The target is a DUF2087 domain-containing protein from Cyanophyceae.

Target sequence, possibly a single domain of the protein: MANSKLETWENKVLKSYLDGIKIIRIPASRKKRFVVLRWLVRKFEPDLIYKESQVNEIISVHHSDFATLRRELIGYQLMERENSMYWRLPASLWKSENEIMQHRI

Starting antibody Fv, heavy and light chains: VH: QVQLVQSGAEVKKPGASVKVSCKASGYTFTKDVMHWVRQAPGQGLEWMGYIIPKRNYAKYHQNFKDRVTMTRDTSISTAYMELSRLRSDDTAVYYCARGNAKSGVHQLLDYWGQGTTVTVSS VL: DIVMSQSPSSLSASVGDRVTITCKSSQSLYISIFGKNFLAWYQQKPGKSPKLLIYWASSLQSGVPDRFSGSGSGTDFTLTISSLQPEDFATYYCQQYRSGATFGQGTKLEIK

Predicted structure:
Amino acid sequence: MANSKLETWENKVLKSYLDGIKIIRIPASRKKRFVVLRWLVRKFEPDLIYKESQVNEIISVHHSDFATLRRELIGYQLMERENSMYWRLPASLWKSENEIMQHRI
Amino acid sequence: QVQLVQSGAEVKKPGASVKVSCKASGYTFTKDVMHWVRQAPGQGLEWMGYIIPKRNYAKYHQNFKDRVTMTRDTSISTAYMELSRLRSDDTAVYYCARGNAKSGVHQLLDYWGQGTTVTVSS
Amino acid sequence: DIVMSQSPSSLSASVGDRVTITCKSSQSLYISIFGKNFLAWYQQKPGKSPKLLIYWASSLQSGVPDRFSGSGSGTDFTLTISSLQPEDFATYYCQQYRSGATFGQGTKLEIK
């Protein structure tokens, strides 16, 4: 019962904010935004290191505001940046929903 | 001048554990990834996994995930690989190798240690 | 895992011969966003550690003689030694580095 409702919630968010491969709009809610960002970060391969322009190119397939989404992927700690290079963090290092809800913007 | 120097040869009995060390010099240890690769006698190279020293994060190949632990001590620029519940078919040379993160990937192994022979026999 | 298959398993050749070793991957190693094939070649002499020869399928590592060359794209790759020298007697491995690291089983090059 509860597990089905939780799975339905995240799927509902994706259905509300995606049209095929496009992000219709960036959610204002941090909780909903985290769901969309986790979907987006999966477009990056886990073992690869990207230049900023490559990150922008991948994101731009899904939404035109690639700069905001790139910064959000870093800020939600789904990706990391060092020396002008970006990489996807392993899912085991991603923050929980509770940890995200405790952060301020 | 990158150099990876490994600990000496080991002889072990089945069921024991072995811990191999790899001391790095000539680069910033926390900027790159350290891989472990083994080679059984007369056989090819078998990738075991890597550790990211900066994050203390390890990724293991499926075949080893239940028996291998990769760790490091950043204060002495040293990586470790421990393999437990040893079997005779774990007899191999064990290599550490650097994955240079600046080259766009973690898995291009540009510098290798000299190898550590581990022999598992009754 | 991306499976790597090398052929032949062993090869006998004479000094001066042109030698070709092939490597096939179970998945494409080309990634368009990088414009690169994530394929490397290593040389290993008896009793020694592997040595990187070629990366990105065709880029020659510093200090490697230019008689070594790599070619291919996607799933099919070739290492070529244009004029075999006595010091080239070794085992050669291909490696994918798109996802983890997977090696071919090796090609032992012997001198006739």
């Amino acid at each position: 019962m509860a597990n089905s409702k939780l799975e339905t919630w995240e799927n509902k968010v994706l259905k509300s904010y995606l049209d095929g491969i496009k992000i219709i709009r960036i959610p204002a809610s941090r909780k909903k935004r985290f769901v969309v960002l986790r979907w987006l970060v999966r477009k990056f391969e886990p073992d690869l290191i990207y230049k900023e322009s490559q990150v922008n190119e991948i994101i731009s397939v899904h939404h035109s505001d690639f700069a905001t989404l790139r910064r959000e992927l870093i800020g939600y700690q789904l990706m990391e940046r060092e020396n002008s290079m970006y990489w996807r963090l392993p899912a085991s290092l991603w923050k929980s929903e509770n940890e995200i809800m405790q952060h301020r913007i | 001048q990158v150099q990876l120097v490994q600990s000496g040869a080991e002889v072990k009995k089945p069921g024991a554990s072995v811990k191999v060390s790899c001391k790095a010099s000539g680069y910033t240890f926390t900027k790159d990834v350290m891989h472990w690769v083994r080679q059984a006698p007369g056989q090819g190279l078998e990738w075991m996994g890597y550790i990211i020293p900066k994050r203390n994060y390890a990724k293991y190949h499926q075949n080893f995930k239940d028996r291998v632990t990769m760790t490091r001590d950043t204060s002495i620029s040293t990586a470790y690989m421990e393999l437990s519940r040893l079997r005779s078919d774990d007899t191999a040379v064990y290599y550490c190798a650097r994955g240079n993160a600046k080259s766009g990937v973690h898995q291009l192994l540009d510098y290798w240690g000299q190898g550590t022979t581990v022999t598992v026999s009754s | 895992d991306i499976v790597m298959s090398q052929s032949p398993s062993s090869l006998s050749a004479s000094v001066g011969d042109r030698v070709t070793i092939t490597c096939k991957s179970s998945q494409s190693l080309y990634i368009s966003i990088f414009g690169k094939n994530f394929l490397a070649w290593y040389q290993q002499k008896p009793g020694k550690s592997p040595k990187l020869l070629i990366y990105w399928a065709s880029s020659l590592q510093s200090g490697v003689p230019d008689r070594f060359s790599g070619s291919g794209s996607g799933t099919d790759f070739t290492l070529t030694i244009s004029s075999l020298q006595p010091e080239d007697f070794a085992t050669y491995y291909c490696q994918q580095y798109r996802s983890g690291a997977t090696f071919g089983q090796g090609t032992k090059l012997e001198i006739k």

The site centres on the target loop from E45 to Y50, where acidic and hydrophobic side chains sit together. It extends to strand residues E80, E82 and W87, loop residues L89 and P90, and helical stretches around Q54 and L93. Numbering is sequential along each chain and follows no antibody scheme. Every structure and binding outcome here is a computational prediction, not a measurement. Each trial edits the parent sequence, meaning the best design so far.

Q: After heavy-chain Q107N, how well does this binder bind?

A: Probably far better than before. In CDR-H3, the glutamine only rests against target D47, whereas asparagine keeps that contact and adds a hydrogen bond. The shorter side chain seems to place its amide where the carboxylate can use it. The edit joins the parent sequence.

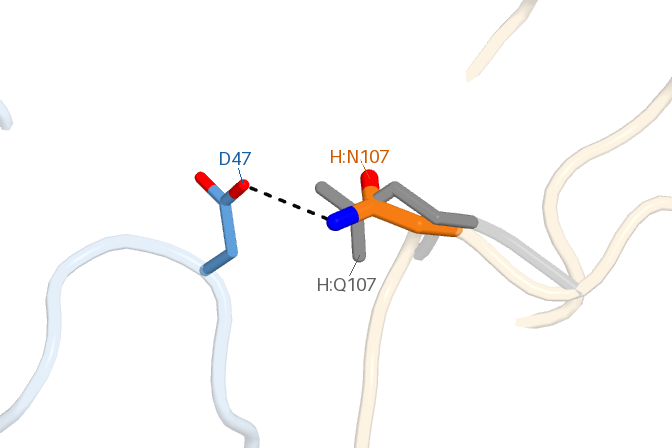
Heavy-chain Q107N beside target D47, with the old side chain gray, the new one orange and the target blue. The close-ups each come from a single predicted structure, whose polar contacts are dashed; the description keeps to bonds found in a majority of the models.

Q: How would binding shift if the binder took on heavy-chain R55Y and H106W?

A: It would probably strengthen. In CDR-H2, Y55 trades arginine's salt bridge with target E80 for hydrogen bonds to E80 and W87, and lies against E80 and L89 as well as L93. In CDR-H3, W106 keeps histidine's backbone hydrogen bond to target D47 and its contact with I49, adding packing against D47 and W87. Light-chain I31 loses contact with target L48. Large aromatics plausibly suit this partly hydrophobic surface, though neither edit can be credited alone. Both are carried forward.

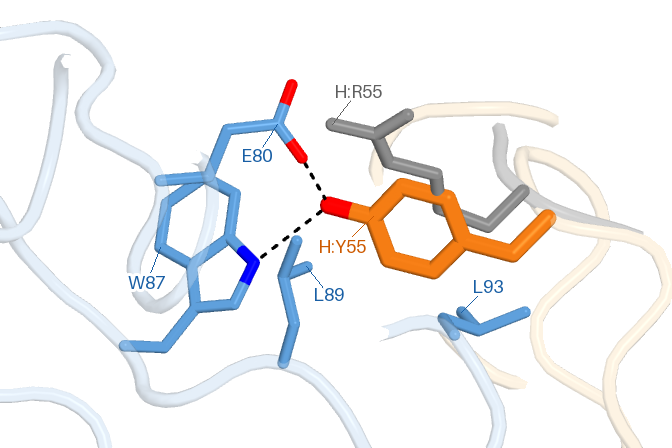
Heavy-chain R55Y with target E80, W87, L89 and L93.

Q: Should I expect heavy-chain Y57A with light-chain R98K to boost binding?

A: No, expect a decline. Alanine in CDR-H2 still meets target P90, as tyrosine does, and heavy-chain Y55 now meets it too. Lysine in CDR-L3, however, loses arginine's salt bridge to target E45 and only grazes D47 and L48. The lost charge pair, the lost ring or both may be responsible. The parent sequence stands.

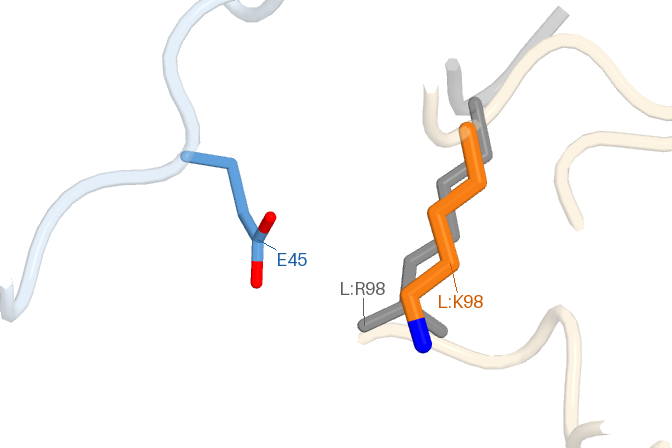
Light-chain R98K with target E45.

Q: After light-chain F34M, how well does this binder bind?

A: Probably about as well as before. The CDR-L1 phenylalanine covers target L48, I49, Y50 and Q54, while methionine reaches only L48 and Y50. Light-chain I31 regains target L48, and light-chain I33 loses its backbone hydrogen bond to target Q54. A flexible hydrophobic side chain seems an adequate substitute, but the edit is not kept.

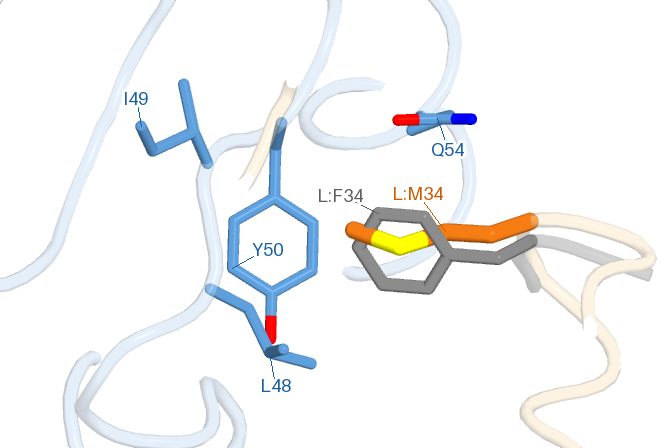
Light-chain F34M with target L48, I49, Y50 and Q54.

Q: How would binding shift with light-chain F34N and R98K?

A: It would likely weaken greatly. Small, polar N34 merely brushes target L48 and Q54, giving up the ring's broad contact, and K98 again lacks the salt bridge to target E45. Light-chain I31 picks up target L48, apparently too little to compensate. Losing hydrophobic cover and a charge pair together could explain the drop, although their shares are unknown. Neither edit is kept.

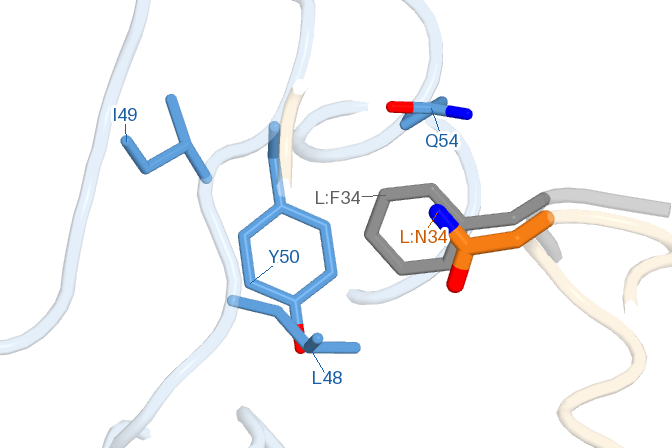
Light-chain F34N with target L48, I49, Y50 and Q54.

Q: Should I expect heavy-chain Y57I and W106K to boost binding?

A: No, expect little change. I57 preserves the contact with target P90 and adds L93, while heavy-chain Y55 also reaches P90. K106 gives up tryptophan's packing against target I49 and W87, retains the D47 contacts and hydrogen-bonds to the backbone of P46. Gains and losses may cancel. The parent sequence is unchanged.

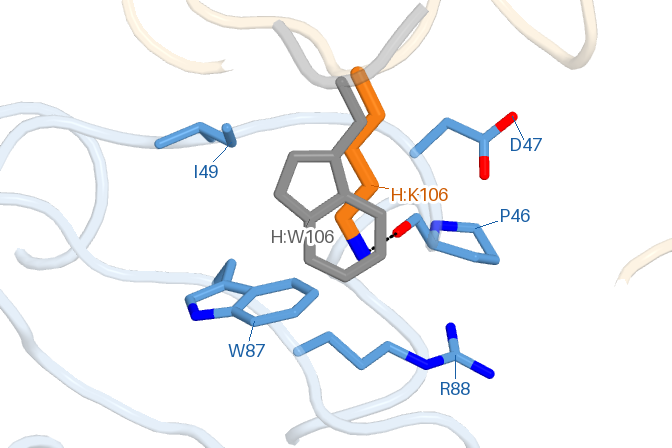
Heavy-chain W106K with target P46, D47, I49 and W87.

Q: After heavy-chain K31R, how well does this binder bind?

A: Probably much as before. Either side chain at this CDR-H1 position forms a salt bridge with target E82, so one positive charge appears to serve as well as the other. The parent sequence keeps lysine.

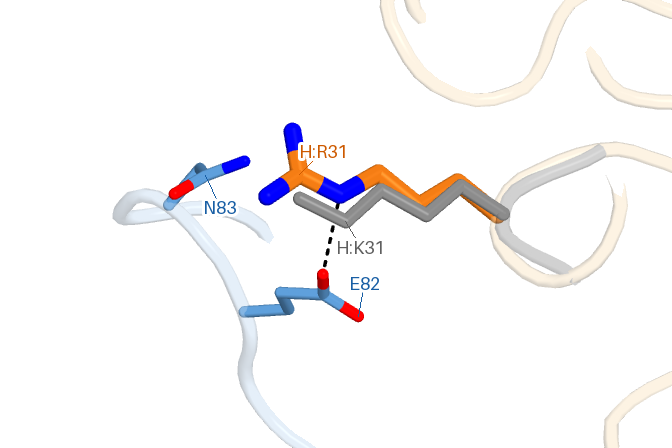
Heavy-chain K31R with target E82 and N83.

Q: How would binding shift if the binder took on heavy-chain K31Y?

A: It would probably not shift. Tyrosine loses the salt bridge and scarcely reaches target E82. This suggests that the bridge contributes little, as is common for charge pairs exposed to water. The edit is set aside.

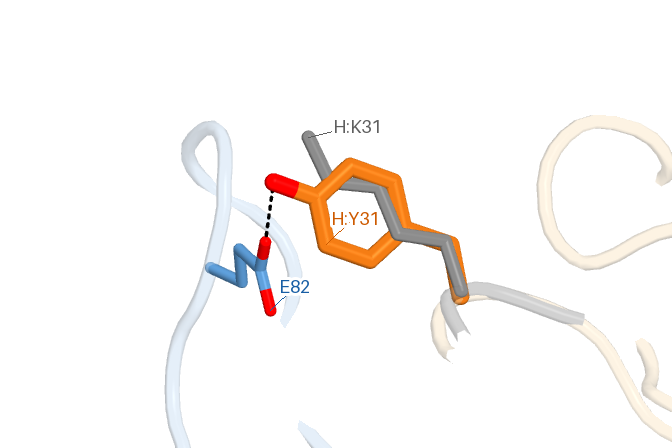
Heavy-chain K31Y with target E82.

Q: Should I expect heavy-chain V105S to boost binding?

A: Yes, a boost is likely. This CDR-H3 valine only skims target D47 and I49, and serine is just as lightly engaged with those two and L48. Light-chain I31 regains its packing against target L48, but that also happens in trials with no gain, so the contacts do not explain the result. A small polar residue may simply suit the loop better. S105 enters the parent sequence.

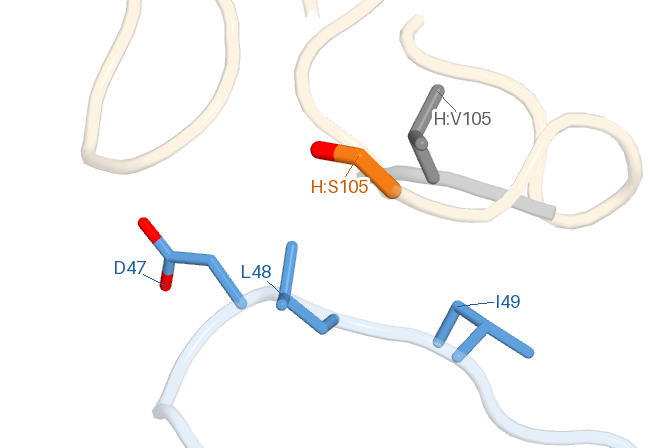
Heavy-chain V105S with target D47, L48 and I49.

Q: After heavy-chain W106R, how well does this binder bind?

A: Probably about as well as before. Like lysine, arginine keeps the contacts with target D47 and exchanges the packing against I49 and W87 for a hydrogen bond to the P46 backbone. The indole ring therefore looks replaceable. The parent sequence retains tryptophan.

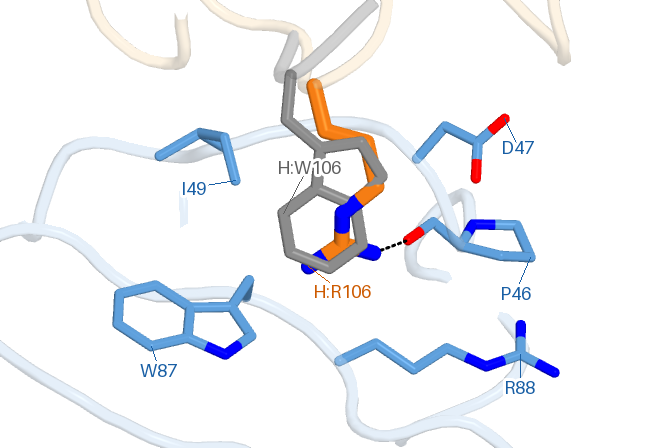
Heavy-chain W106R with target P46, D47, I49 and W87.

Q: How would binding shift with heavy-chain W106D?

A: It would likely weaken. The backbone hydrogen bond to target D47 survives, but the packing against D47, I49 and W87 disappears. Aspartate also brings a negative charge close to target D47, so repulsion is a plausible cause. The edit is dropped.

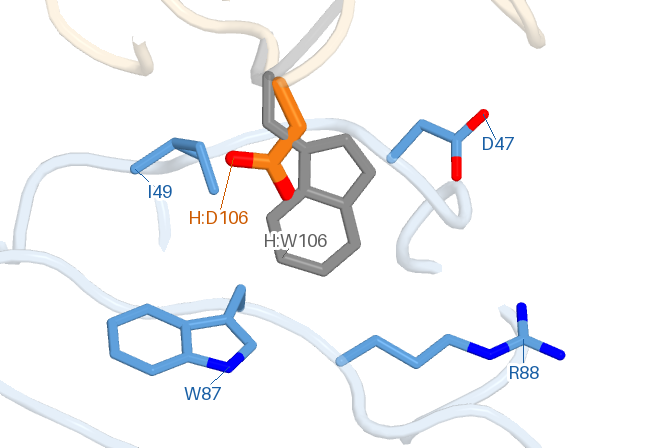
Heavy-chain W106D with target D47, I49, W87 and R88.

Q: Should I expect heavy-chain G104W with light-chain F34H to boost binding?

A: No, expect no real change. In CDR-H3, W104 keeps glycine's backbone hydrogen bond to target I49 and spreads over I49, Y50, K51 and M85. Light-chain H34 still lies against target L48 and Y50, but replaces packing against I49 and Q54 with a hydrogen bond to the I49 backbone. Light-chain I33 gains contact with target Y50. The edits may each be neutral or may offset one another, and neither is carried forward.

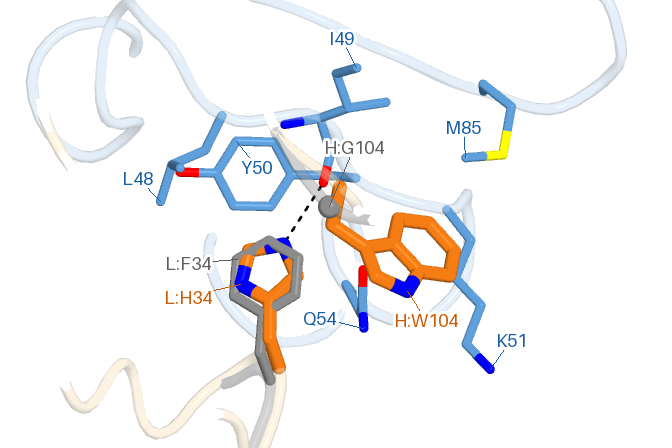
Heavy-chain G104W and light-chain F34H with target L48, I49, Y50, K51, Q54 and M85.

Q: After heavy-chain G104M, how well does this binder bind?

A: Probably about the same. The backbone hydrogen bond to target I49 persists and methionine adds contact with K51 and M85, while light-chain I31 loses target L48. The backbone bond, common to glycine, tryptophan and methionine, may matter more here than bulk. Glycine stays.

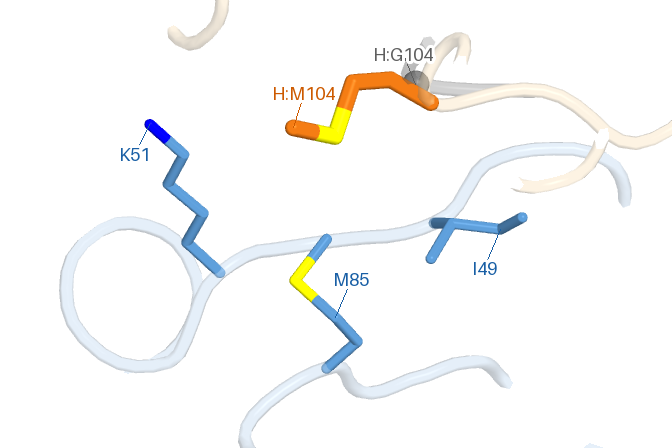
Heavy-chain G104M with target I49, K51 and M85.

Q: How would binding shift if the binder took on heavy-chain W106N?

A: It would probably hold steady. Asparagine loses tryptophan's packing and keeps only the backbone hydrogen bond to target D47, just as aspartate does. Since the two are similar in size and contacts, the comparison points to negative charge as aspartate's problem. The parent sequence stands.

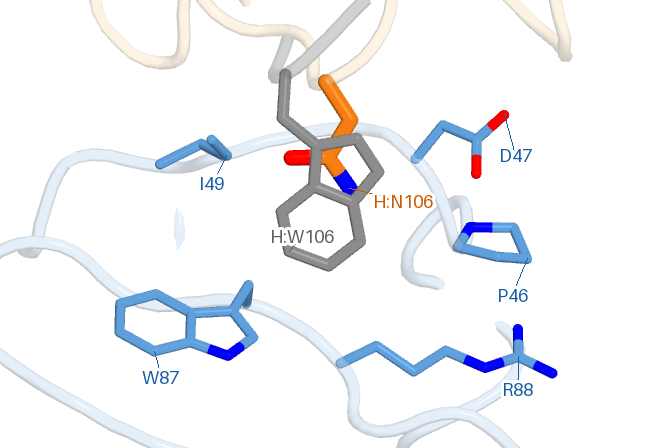
Heavy-chain W106N with target P46, D47, I49 and W87.

Q: Should I expect heavy-chain W106Y to boost binding?

A: No, expect it to stay about level. Tyrosine reproduces tryptophan's backbone hydrogen bond to target D47 and its packing against D47, I49 and W87, which fits a position tolerant of many shapes. The edit is not kept.

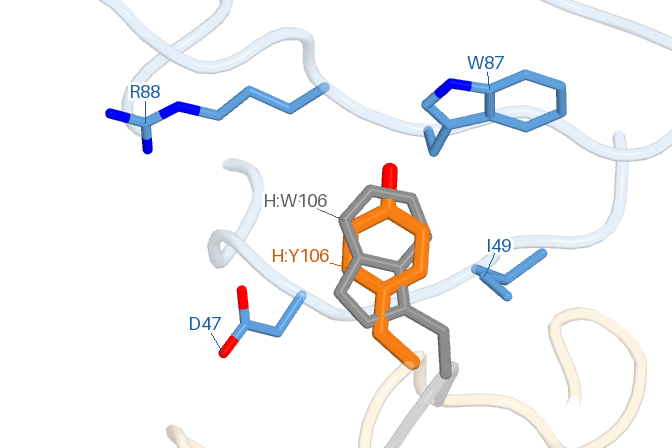
Heavy-chain W106Y with target D47, I49, W87 and R88.

The best design of the series carries heavy-chain R55Y, V105S, H106W and Q107N. It is predicted to bind far better than the start, and its interface is modelled with confidence.

Final sequence: VH: QVQLVQSGAEVKKPGASVKVSCKASGYTFTKDVMHWVRQAPGQGLEWMGYIIPKYNYAKYHQNFKDRVTMTRDTSISTAYMELSRLRSDDTAVYYCARGNAKSGSWNLLDYWGQGTTVTVSS VL: DIVMSQSPSSLSASVGDRVTITCKSSQSLYISIFGKNFLAWYQQKPGKSPKLLIYWASSLQSGVPDRFSGSGSGTDFTLTISSLQPEDFATYYCQQYRSGATFGQGTKLEIK

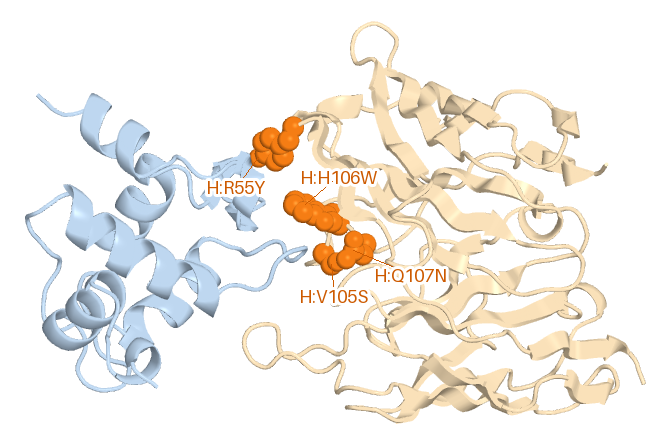
The whole final complex, with the target pale blue, the binder pale orange and the side chains that differ from the start as orange spheres.

The predictions favor a binder that surrounds target D47 with polar partners: a salt bridge from heavy-chain K59 and hydrogen bonds from heavy-chain Y50, heavy-chain N107 and the backbone of light-chain G100. Asparagine in place of glutamine at heavy-chain 107 gives the largest predicted gain. Heavy-chain 104 and 106 hold the same target loop through their backbones and accept varied side chains, while 105 does better with serine than valine.

Around that centre, the predictions favor heavy-chain Y55 against target E80, W87, L89 and L93, although its gain is seen only together with heavy-chain W106. They also favor a sizeable side chain at light-chain 34, such as phenylalanine or methionine, over target L48 and Y50, and arginine at light-chain 98 to reach target E45. Heavy-chain 31 need not be charged, and extra bulk at heavy-chain 104 brings no evident benefit. The predictions argue against aspartate at heavy-chain 106 and, on the evidence of paired edits only, against light-chain K98, light-chain N34 and heavy-chain A57.